Fitting a nanobody to strands and loops on a DUF6852 protein

A surface of small side chains, exposed backbone and scattered polar groups poses an awkward chemical problem. A binder has to cover the greasy patches while replacing the hydrogen bonds that the polar atoms would otherwise make with water. The site here was such a surface, formed mostly by strands and loops of a DUF6852 domain-containing protein from Saprospiraceae, and the binder was a nanobody.

The target sequence: MIQLDQIVAVNSKDTLYKAVASKSNGLILEDLSTGINGFFSGRLYQISPLDSMGLYILGGTMPLKEVYEIFISKEAEIPIPIETATEEEMKLFFQTIIPDYDPYKVKHRDMKKCLRWYHQLKQFSLIKKEENVSE

The starting nanobody: QVQLQESGGGLVQPGGSLRLSCAASGSLPIFYTMGWYRQTPGNQRELVATIDSFGNTDYADSLKGRFTISRENAENTVYLQMNSLKPEDTAIYYCKYDSLTRSGTFEDYWGQGTQVTVSS

This is the structural model for those sequences.
Amino acid sequence: MIQLDQIVAVNSKDTLYKAVASKSNGLILEDLSTGINGFFSGRLYQISPLDSMGLYILGGTMPLKEVYEIFISKEAEIPIPIETATEEEMKLFFQTIIPDYDPYKVKHRDMKKCLRWYHQLKQFSLIKKEENVSE
Amino acid sequence: QVQLQESGGGLVQPGGSLRLSCAASGSLPIFYTMGWYRQTPGNQRELVATIDSFGNTDYADSLKGRFTISRENAENTVYLQMNSLKPEDTAIYYCKYDSLTRSGTFEDYWGQGTQVTVSS
């Protein structure tokens, strides 16, 4: 189960936020770690909805929600690195878990960000494995 | 890009009511604010009311209690119910749509405006 519909990333910020109100030139965002609301101006920040983001793959882009579904499905077999893993560890991980990822377009910083967000989303219970889902 | 279709304006007697509507179509983002501003000749557009994609509303202080904004989720349409209309409410009413783009920037769109005339 993955809940990204109100989650945004803000450039220059390491943590994710939850959008709770929209204004004409910004959003009111809740810091997921502190629960504190604040106004984030579009003039000062680039605010990116996670639902609009994806990972470059050969021939296109995989939505981030789908990337994280794969992480969940394979986590018991393939440990998900933390963002401080080495660049080589990250490359091996992405080659293994998403064989079609585009190694020419996906940079080390993109891998770090993808992994950081995954662990944050798990920490805040926005990602969790379905226990008795039947397909 | 978003296209706006306004309707519901017209001529009304003082004390009367009108209901404006604004329908949005096109590529609609997840986060947005819709609402109305009004303008009289020689003046800048002033806020009337807004409603966002989360259901939060905002009103000009002088219009609270007389004007109500609402939204129909399935139609991507907002409504402005204007009651107890006064001659000073005569203006061009513009629908405005503000949104966060997929690239992380804010854009806005204005309707063409609809005339509301409250005459004795």

All structures and outcomes were computed rather than measured, with each change judged by how a prediction model rated the interface. Numbering runs sequentially along each chain and follows no antibody scheme. Every changed residue belonged to one of the nanobody's binding loops, CDR1, CDR2 or CDR3, and each variant was built on the best design so far and compared with it.

The first variant combined Asp98Tyr, Leu100Ile and Ser103Thr in CDR3, and computed binding went down sharply. Asp98 had rested against the target's Ser24, Leu100 had lain on its Ile47 and Pro49, and Ser103 had made a backbone hydrogen bond with its Gln46. A bulky ring and two side chains that branch near the backbone may have crowded the loop, but the model could not place the variant reliably enough to tell.

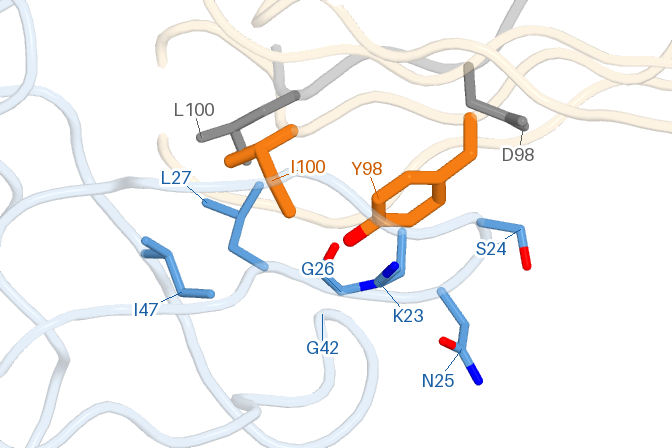
Leu100Ile and Asp98Tyr near the target's Ser24, Leu27 and Ile47, with old side chains in gray, new ones in orange and target residues in blue. Each close-up shows one of several predicted models, with close polar atoms joined by dashes; the description keeps to bonds found in a majority of the models.

Ile30Val in CDR1 with Phe54Gly in CDR2 was strongly disfavored by the calculation. Ile30 had only grazed the target's Asp5 and Asp51, whereas the Phe54 ring had covered its Gln6 and the strand from Ala19 to Ala21. No dependable complex emerged. Glycine has no side chain to cover that strand, which made it the likelier cause.

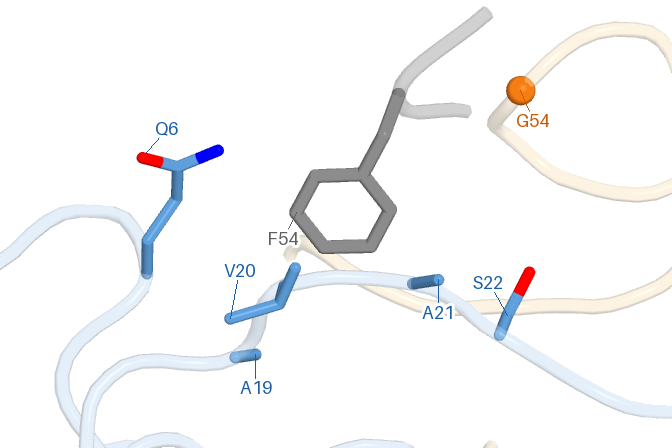
Phe54Gly beside the target's Gln6 and Ala19 through Ser22.

Phe54Gly, Asp98Glu and Arg102Leu together were predicted to be very damaging. Besides removing the ring, they lengthened the acid beside the target's Ser24 and replaced the CDR3 arginine that had leaned on its Ser52. The binding position again became uncertain, and the missing ring may have been enough to account for that.

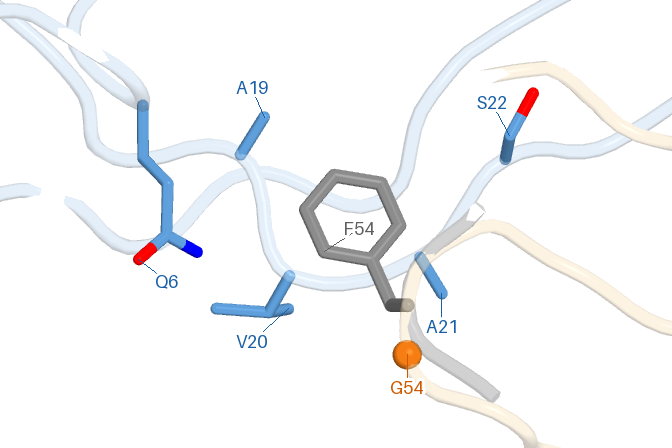
Phe54Gly, overlaid on the earlier design's pose, with the target's Gln6 and Ala19 through Ser22.

With Phe54Gln and Gly104Trp, computed binding fell steeply. Glutamine offered a flexible, polar group where a flat ring had met the target's Ala19 to Ala21. Gly104 in CDR3 had just brushed the target's Tyr45, Gln46 and Ile47, and there may have been no room for tryptophan, although the new contacts could not be established.

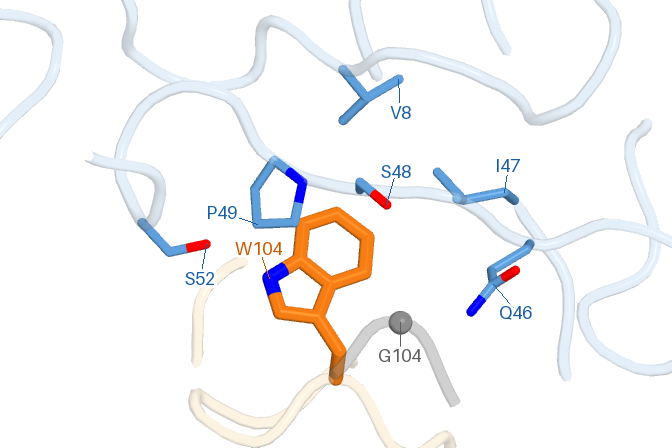
Gly104Trp near the target's Gln46, Ile47, Ser48 and Pro49.

The combination of Phe31Met, Asp52Asn and Phe54Asn was predicted to destabilize the complex severely. Phe31 in CDR1 had sat among the target's Gln6, Val8, Ala19, Leu27 and Pro49, a largely hydrophobic cluster, and Asp52 in CDR2 had hydrogen-bonded to the backbone of its Ser22. Losing both rings and a charge at once left no trustworthy arrangement and no way to divide the blame.

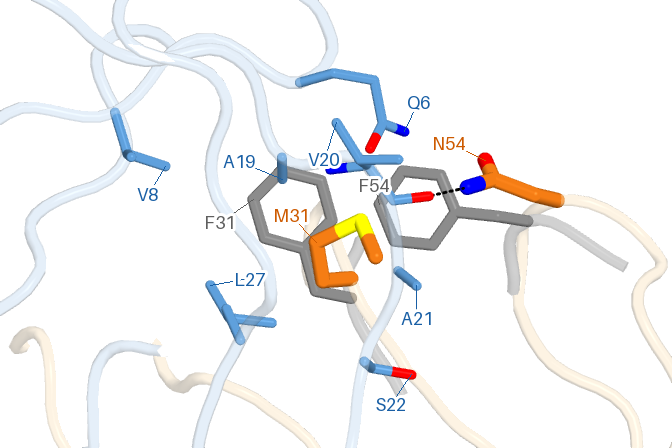
Phe31Met and Phe54Asn with the target's Gln6, Val8, Ala19, Ser22 and Leu27.

The calculation also weighed Tyr32Glu, Asp52Glu and Phe106Met, and heavily disfavored them. Tyr32 in CDR1 had lightly touched the target's Ser22, while Phe106 in CDR3 had spread over its Asn25, Gly26, Leu27 and Gly42. Glycines leave open surface that suits a flat ring, and the longer Glu52 may have overshot the Ser22 backbone. Both ideas remained inferences, since the variant found no clear seat.

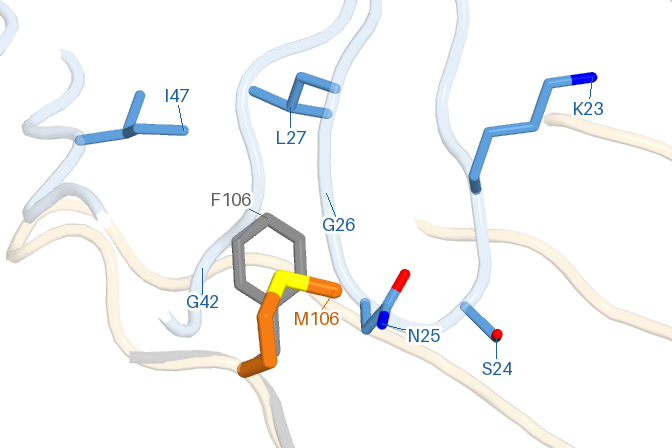
Phe106Met, overlaid on the earlier design's pose, with the target's Asn25, Gly26, Leu27 and Gly42.

Tyr32Val with Phe54Arg sent computed binding far down. Valine shortened the residue near the target's Ser22, and arginine brought a positive charge to the mostly nonpolar patch at its Ala19 to Ala21. The target's neighboring Lys18 might have made that charge less welcome, but the placement was too uncertain to check.

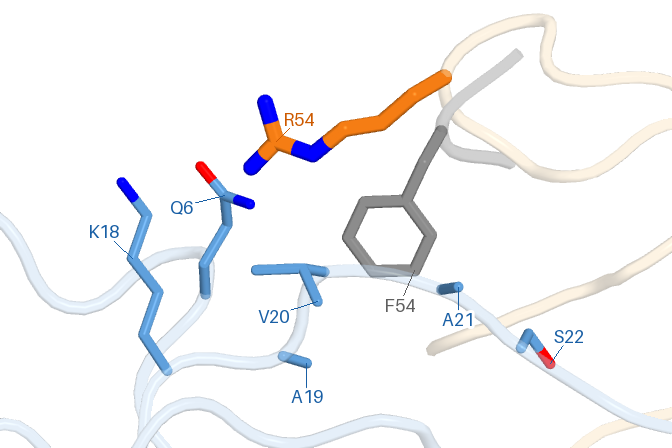
Phe54Arg, overlaid on the earlier design's pose, with the target's Lys18 through Ser22.

Leu100Glu and Arg102Asn were predicted to do major damage. The target's Ile47 and Pro49, which leucine had covered, offer an acid no side-chain partner, and asparagine had less reach than arginine toward its Ser52. The cost of pulling a charge out of water was a plausible explanation, though no convincing complex was available to support it.

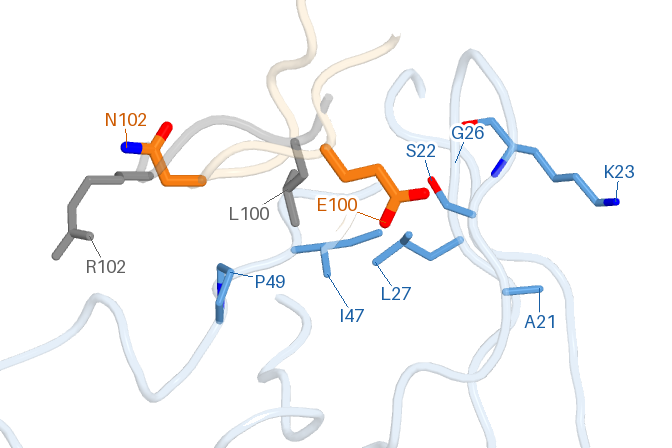
Leu100Glu and Arg102Asn, overlaid on the earlier design's pose, near the target's Leu27, Ile47 and Pro49.

Tyr32Asp, Phe54Tyr and Leu100Ile were strongly disfavored as a set, and the model could not settle on a binding position. Tyrosine kept a ring for the target's Ala19 to Ala21, and isoleucine kept a greasy group for its Ile47 and Pro49. Either shape mattered even in these mild swaps, or the new acid near the target's Ser22 was costly.

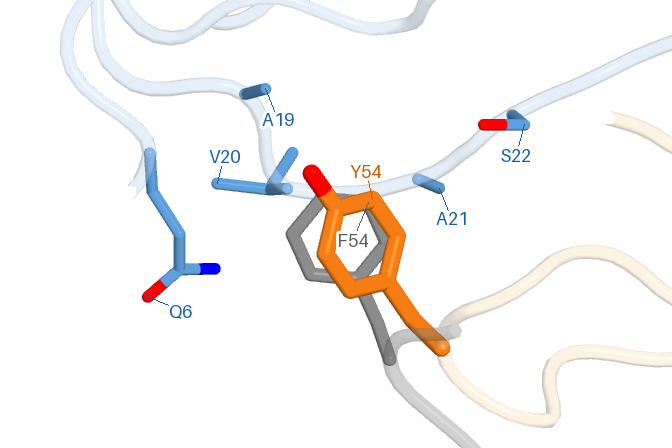
Phe54Tyr beside the target's Gln6 and Ala19 through Ser22.

Pairing Phe31Leu with Tyr32His lowered computed binding greatly. Leucine may have been too small for the cluster around the target's Val8, Ala19 and Leu27, while histidine put a smaller, more polar ring near its Ser22. The fit could not be resolved, and the starting nanobody remained the best design so far.

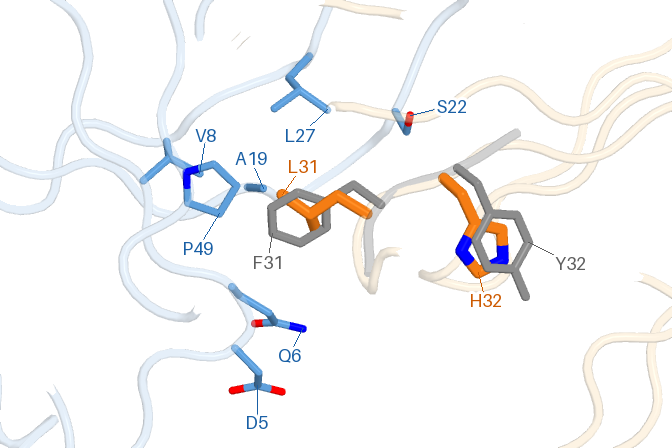
Phe31Leu and Tyr32His with the target's Val8, Ala19, Ser22, Leu27 and Pro49.

Ile30Lys with Phe54Trp was predicted to stabilize the complex, and both changes were carried forward. Where isoleucine had hardly reached, Lys30 formed a salt bridge with the target's Asp51, lay against its Asp5 and hydrogen-bonded to that residue's backbone. Trp54 gave up the target's Gln6 but covered Ala19 through Ser22, with a hydrogen bond to the Ala19 backbone. Matching charge and a broader ring could each have helped.

Other contacts shifted too. The nanobody's Tyr32 gained a backbone hydrogen bond with the target's Ser22, Lys96 bonded to Ser24, and Asp98 bonded to the Asn25 backbone. Thr33 lost its bond to the Ser22 backbone, and Asp52 stopped resting against that serine.

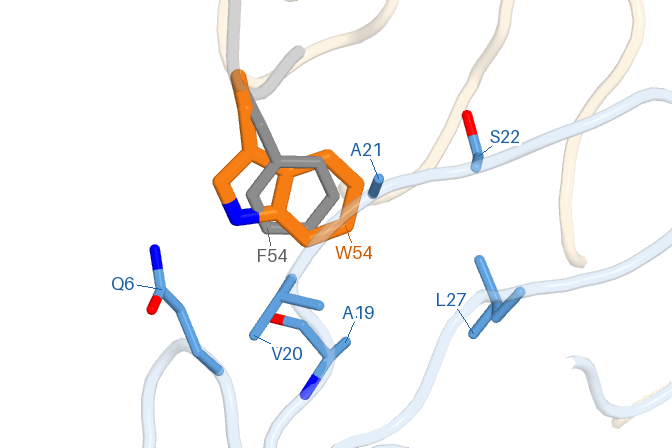
Phe54Trp with the target's Gln6, Ala19 through Ser22, and Leu27.

Thr33Leu and Arg102Thr came next, and computed binding went up, so both were kept. In CDR1, Leu33 traded threonine's hydrogen bond with the target's Ser22 for close contact with Ser22 and Lys23. Arg102 had by then lost any steady partner, whereas the compact Thr102 sat against the target's Ser52. Asp52 regained its packing on Ser22, while Lys96 lost its bond to Ser24 and Asp98 its contact there. A snugger fit apparently outweighed the lost hydrogen bonds.

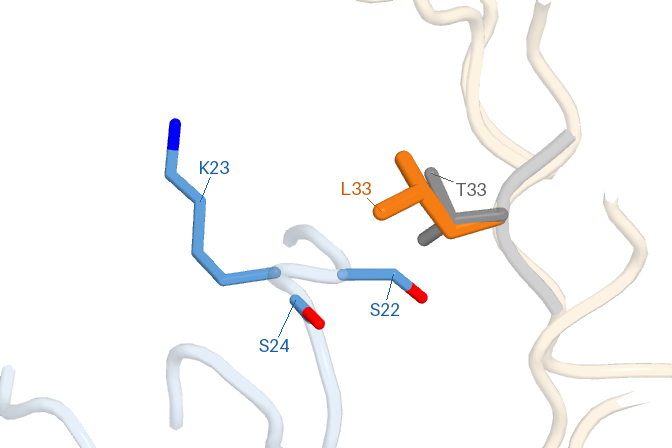
Thr33Leu beside the target's Ser22, Lys23 and Ser24.

Leu28Ile in CDR1 and Ser99Gly in CDR3 were predicted to be tolerated, leaving computed binding about where it was. Neither position touched the target consistently before or after, which fitted the neutral result. The changes were not retained.

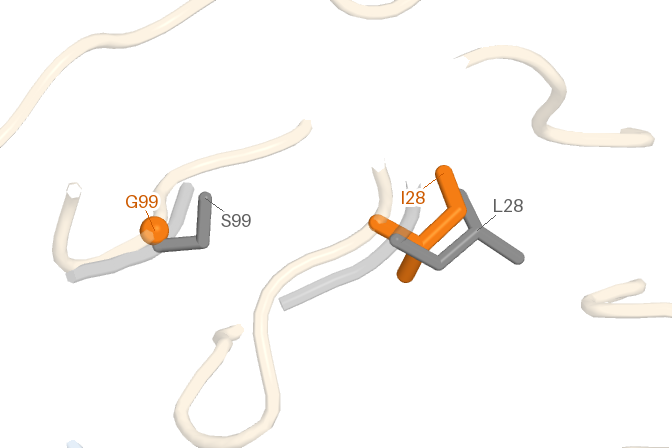
Leu28Ile and Ser99Gly, with no target residue close enough to be drawn.

Leu33Tyr with Asp52Ala was predicted to be highly destabilizing. Tyrosine may have been too large for leucine's place against the target's Ser22 and Lys23, and alanine's side chain could not hydrogen-bond to the Ser22 backbone. Both changes disturbed the same short stretch, and the model no longer docked the nanobody with any certainty.

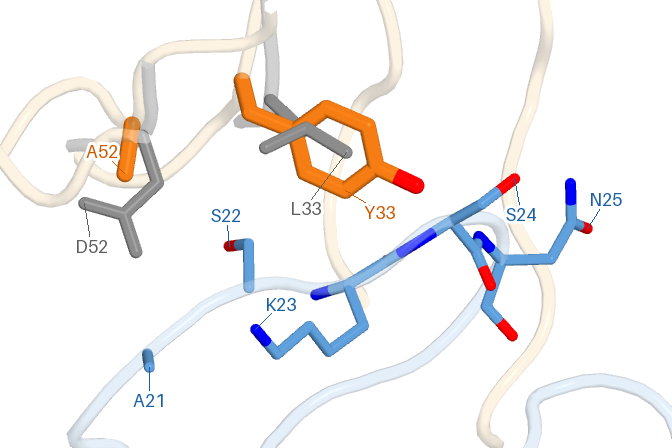
Leu33Tyr and Asp52Ala, overlaid on the earlier design's pose, with the target's Ala21 through Asn25.

For Tyr32Ser and Asp52Gln, the calculation showed a large drop in binding and no reliable placement. Both original residues had hydrogen-bonded with the target's Ser22. Serine could in principle have kept Tyr32's backbone bond, but glutamine changed both the length and the charge at position 52. Every replacement of Asp52 had now accompanied a large predicted loss, though none was tested alone.

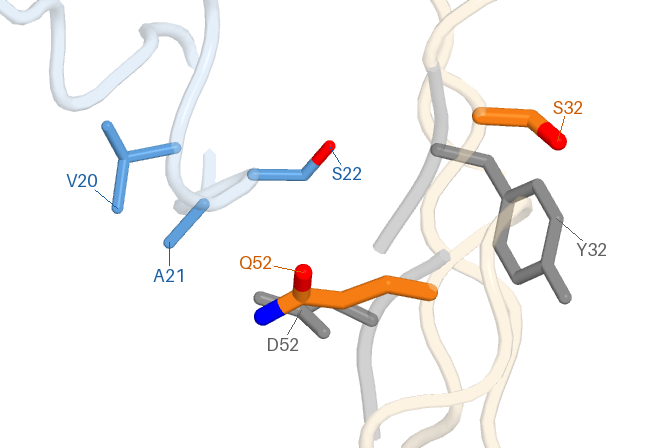
Asp52Gln and Tyr32Ser near the target's Val20, Ala21 and Ser22.

Tyr32Val, Trp54Leu and Thr102Arg were disfavored by the calculation, plainly but less drastically. Val32 lost the backbone bond and only skimmed the target's Ser22. Leu54 touched its Gln6 and Val20 in place of the whole run from Ala19 to Ser22, and Arg102 let go of its Ser52. A new contact between the nanobody's Lys30 and the target's Pro49 apparently did not make up for the thinner coverage.

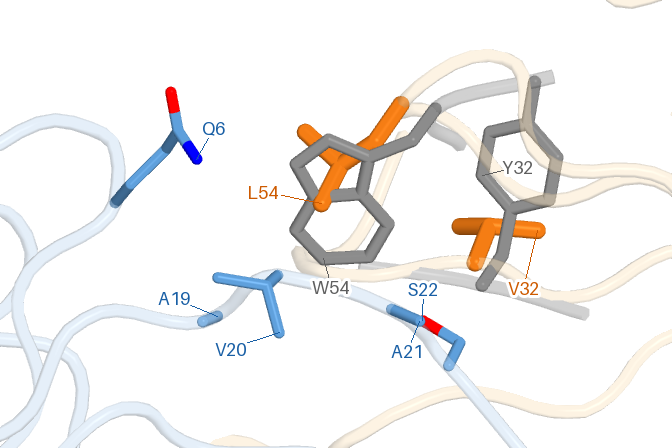
Trp54Leu and Tyr32Val with the target's Gln6 and Ala19 through Ser22.

Leu28Ile and Pro29Gly in CDR1, with Asp108Glu in CDR3, were predicted to be advantageous, and all three were kept. None of these positions made steady contact with the target before or after. Nearby, however, Phe31 gained a backbone hydrogen bond with the target's Ser22, and Leu33 extended onto its Ser24. Swapping rigid proline for glycine may have let CDR1 settle closer, but the contacts did not reveal which change was responsible.

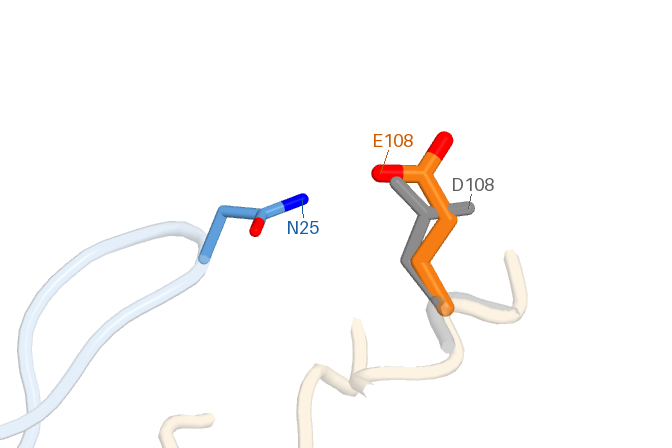
Asp108Glu near the target's Asn25.

That variant was the best overall, with a confidently modelled interface and computed binding far above the start. It carried Leu28Ile, Pro29Gly, Ile30Lys, Thr33Leu, Phe54Trp, Arg102Thr and Asp108Glu.

The final nanobody: QVQLQESGGGLVQPGGSLRLSCAASGSIGKFYLMGWYRQTPGNQRELVATIDSWGNTDYADSLKGRFTISRENAENTVYLQMNSLKPEDTAIYYCKYDSLTTSGTFEEYWGQGTQVTVSS

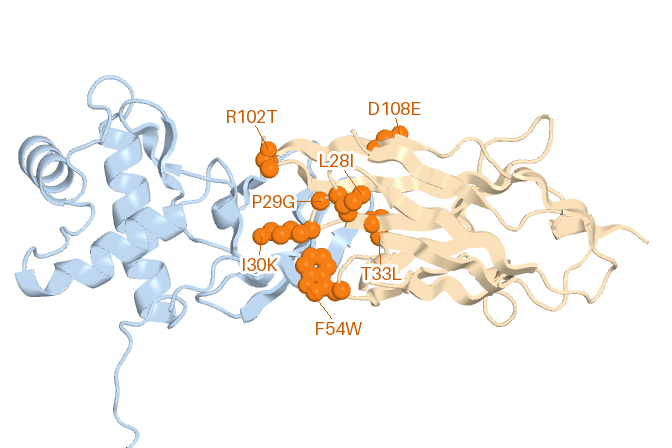
The whole final complex, with the target in pale blue, the nanobody in pale orange and side chains that differ from the start as orange spheres.

The predictions favor a binder that surrounds the target's Ser22. In the final model, the nanobody's Phe31, Tyr32 and Asp52 all made hydrogen bonds there involving backbone atoms, with Leu33 lying alongside. They also favor broad rings on the neighboring surfaces: Trp54 along the target's Ala19 to Ser22, Phe31 by its Val8 and Leu27, and Phe106 over its Gly26 and Gly42. Trp54's hydrogen bond did not persist, so coverage seems its more dependable role. At the edges, the preferred choices are a positive Lys30 facing the target's Asp51, a hydrophobic Leu100 on its Ile47 and Pro49, and a compact Thr102 at its Ser52. The short Asp98, Ser103 and Gly104 complete the interface through hydrogen bonds with the target's Asn25, Gln46 and Ile47, respectively.

The calculations argue against small or strongly polar residues at binder position 54, replacing Asp52 or the rings at 31, 32 and 106, an acid or a beta-branched side chain at 100, and large rings at 33, 98 or 104. Because every change came with others, these are patterns across combinations, and each position would need testing on its own.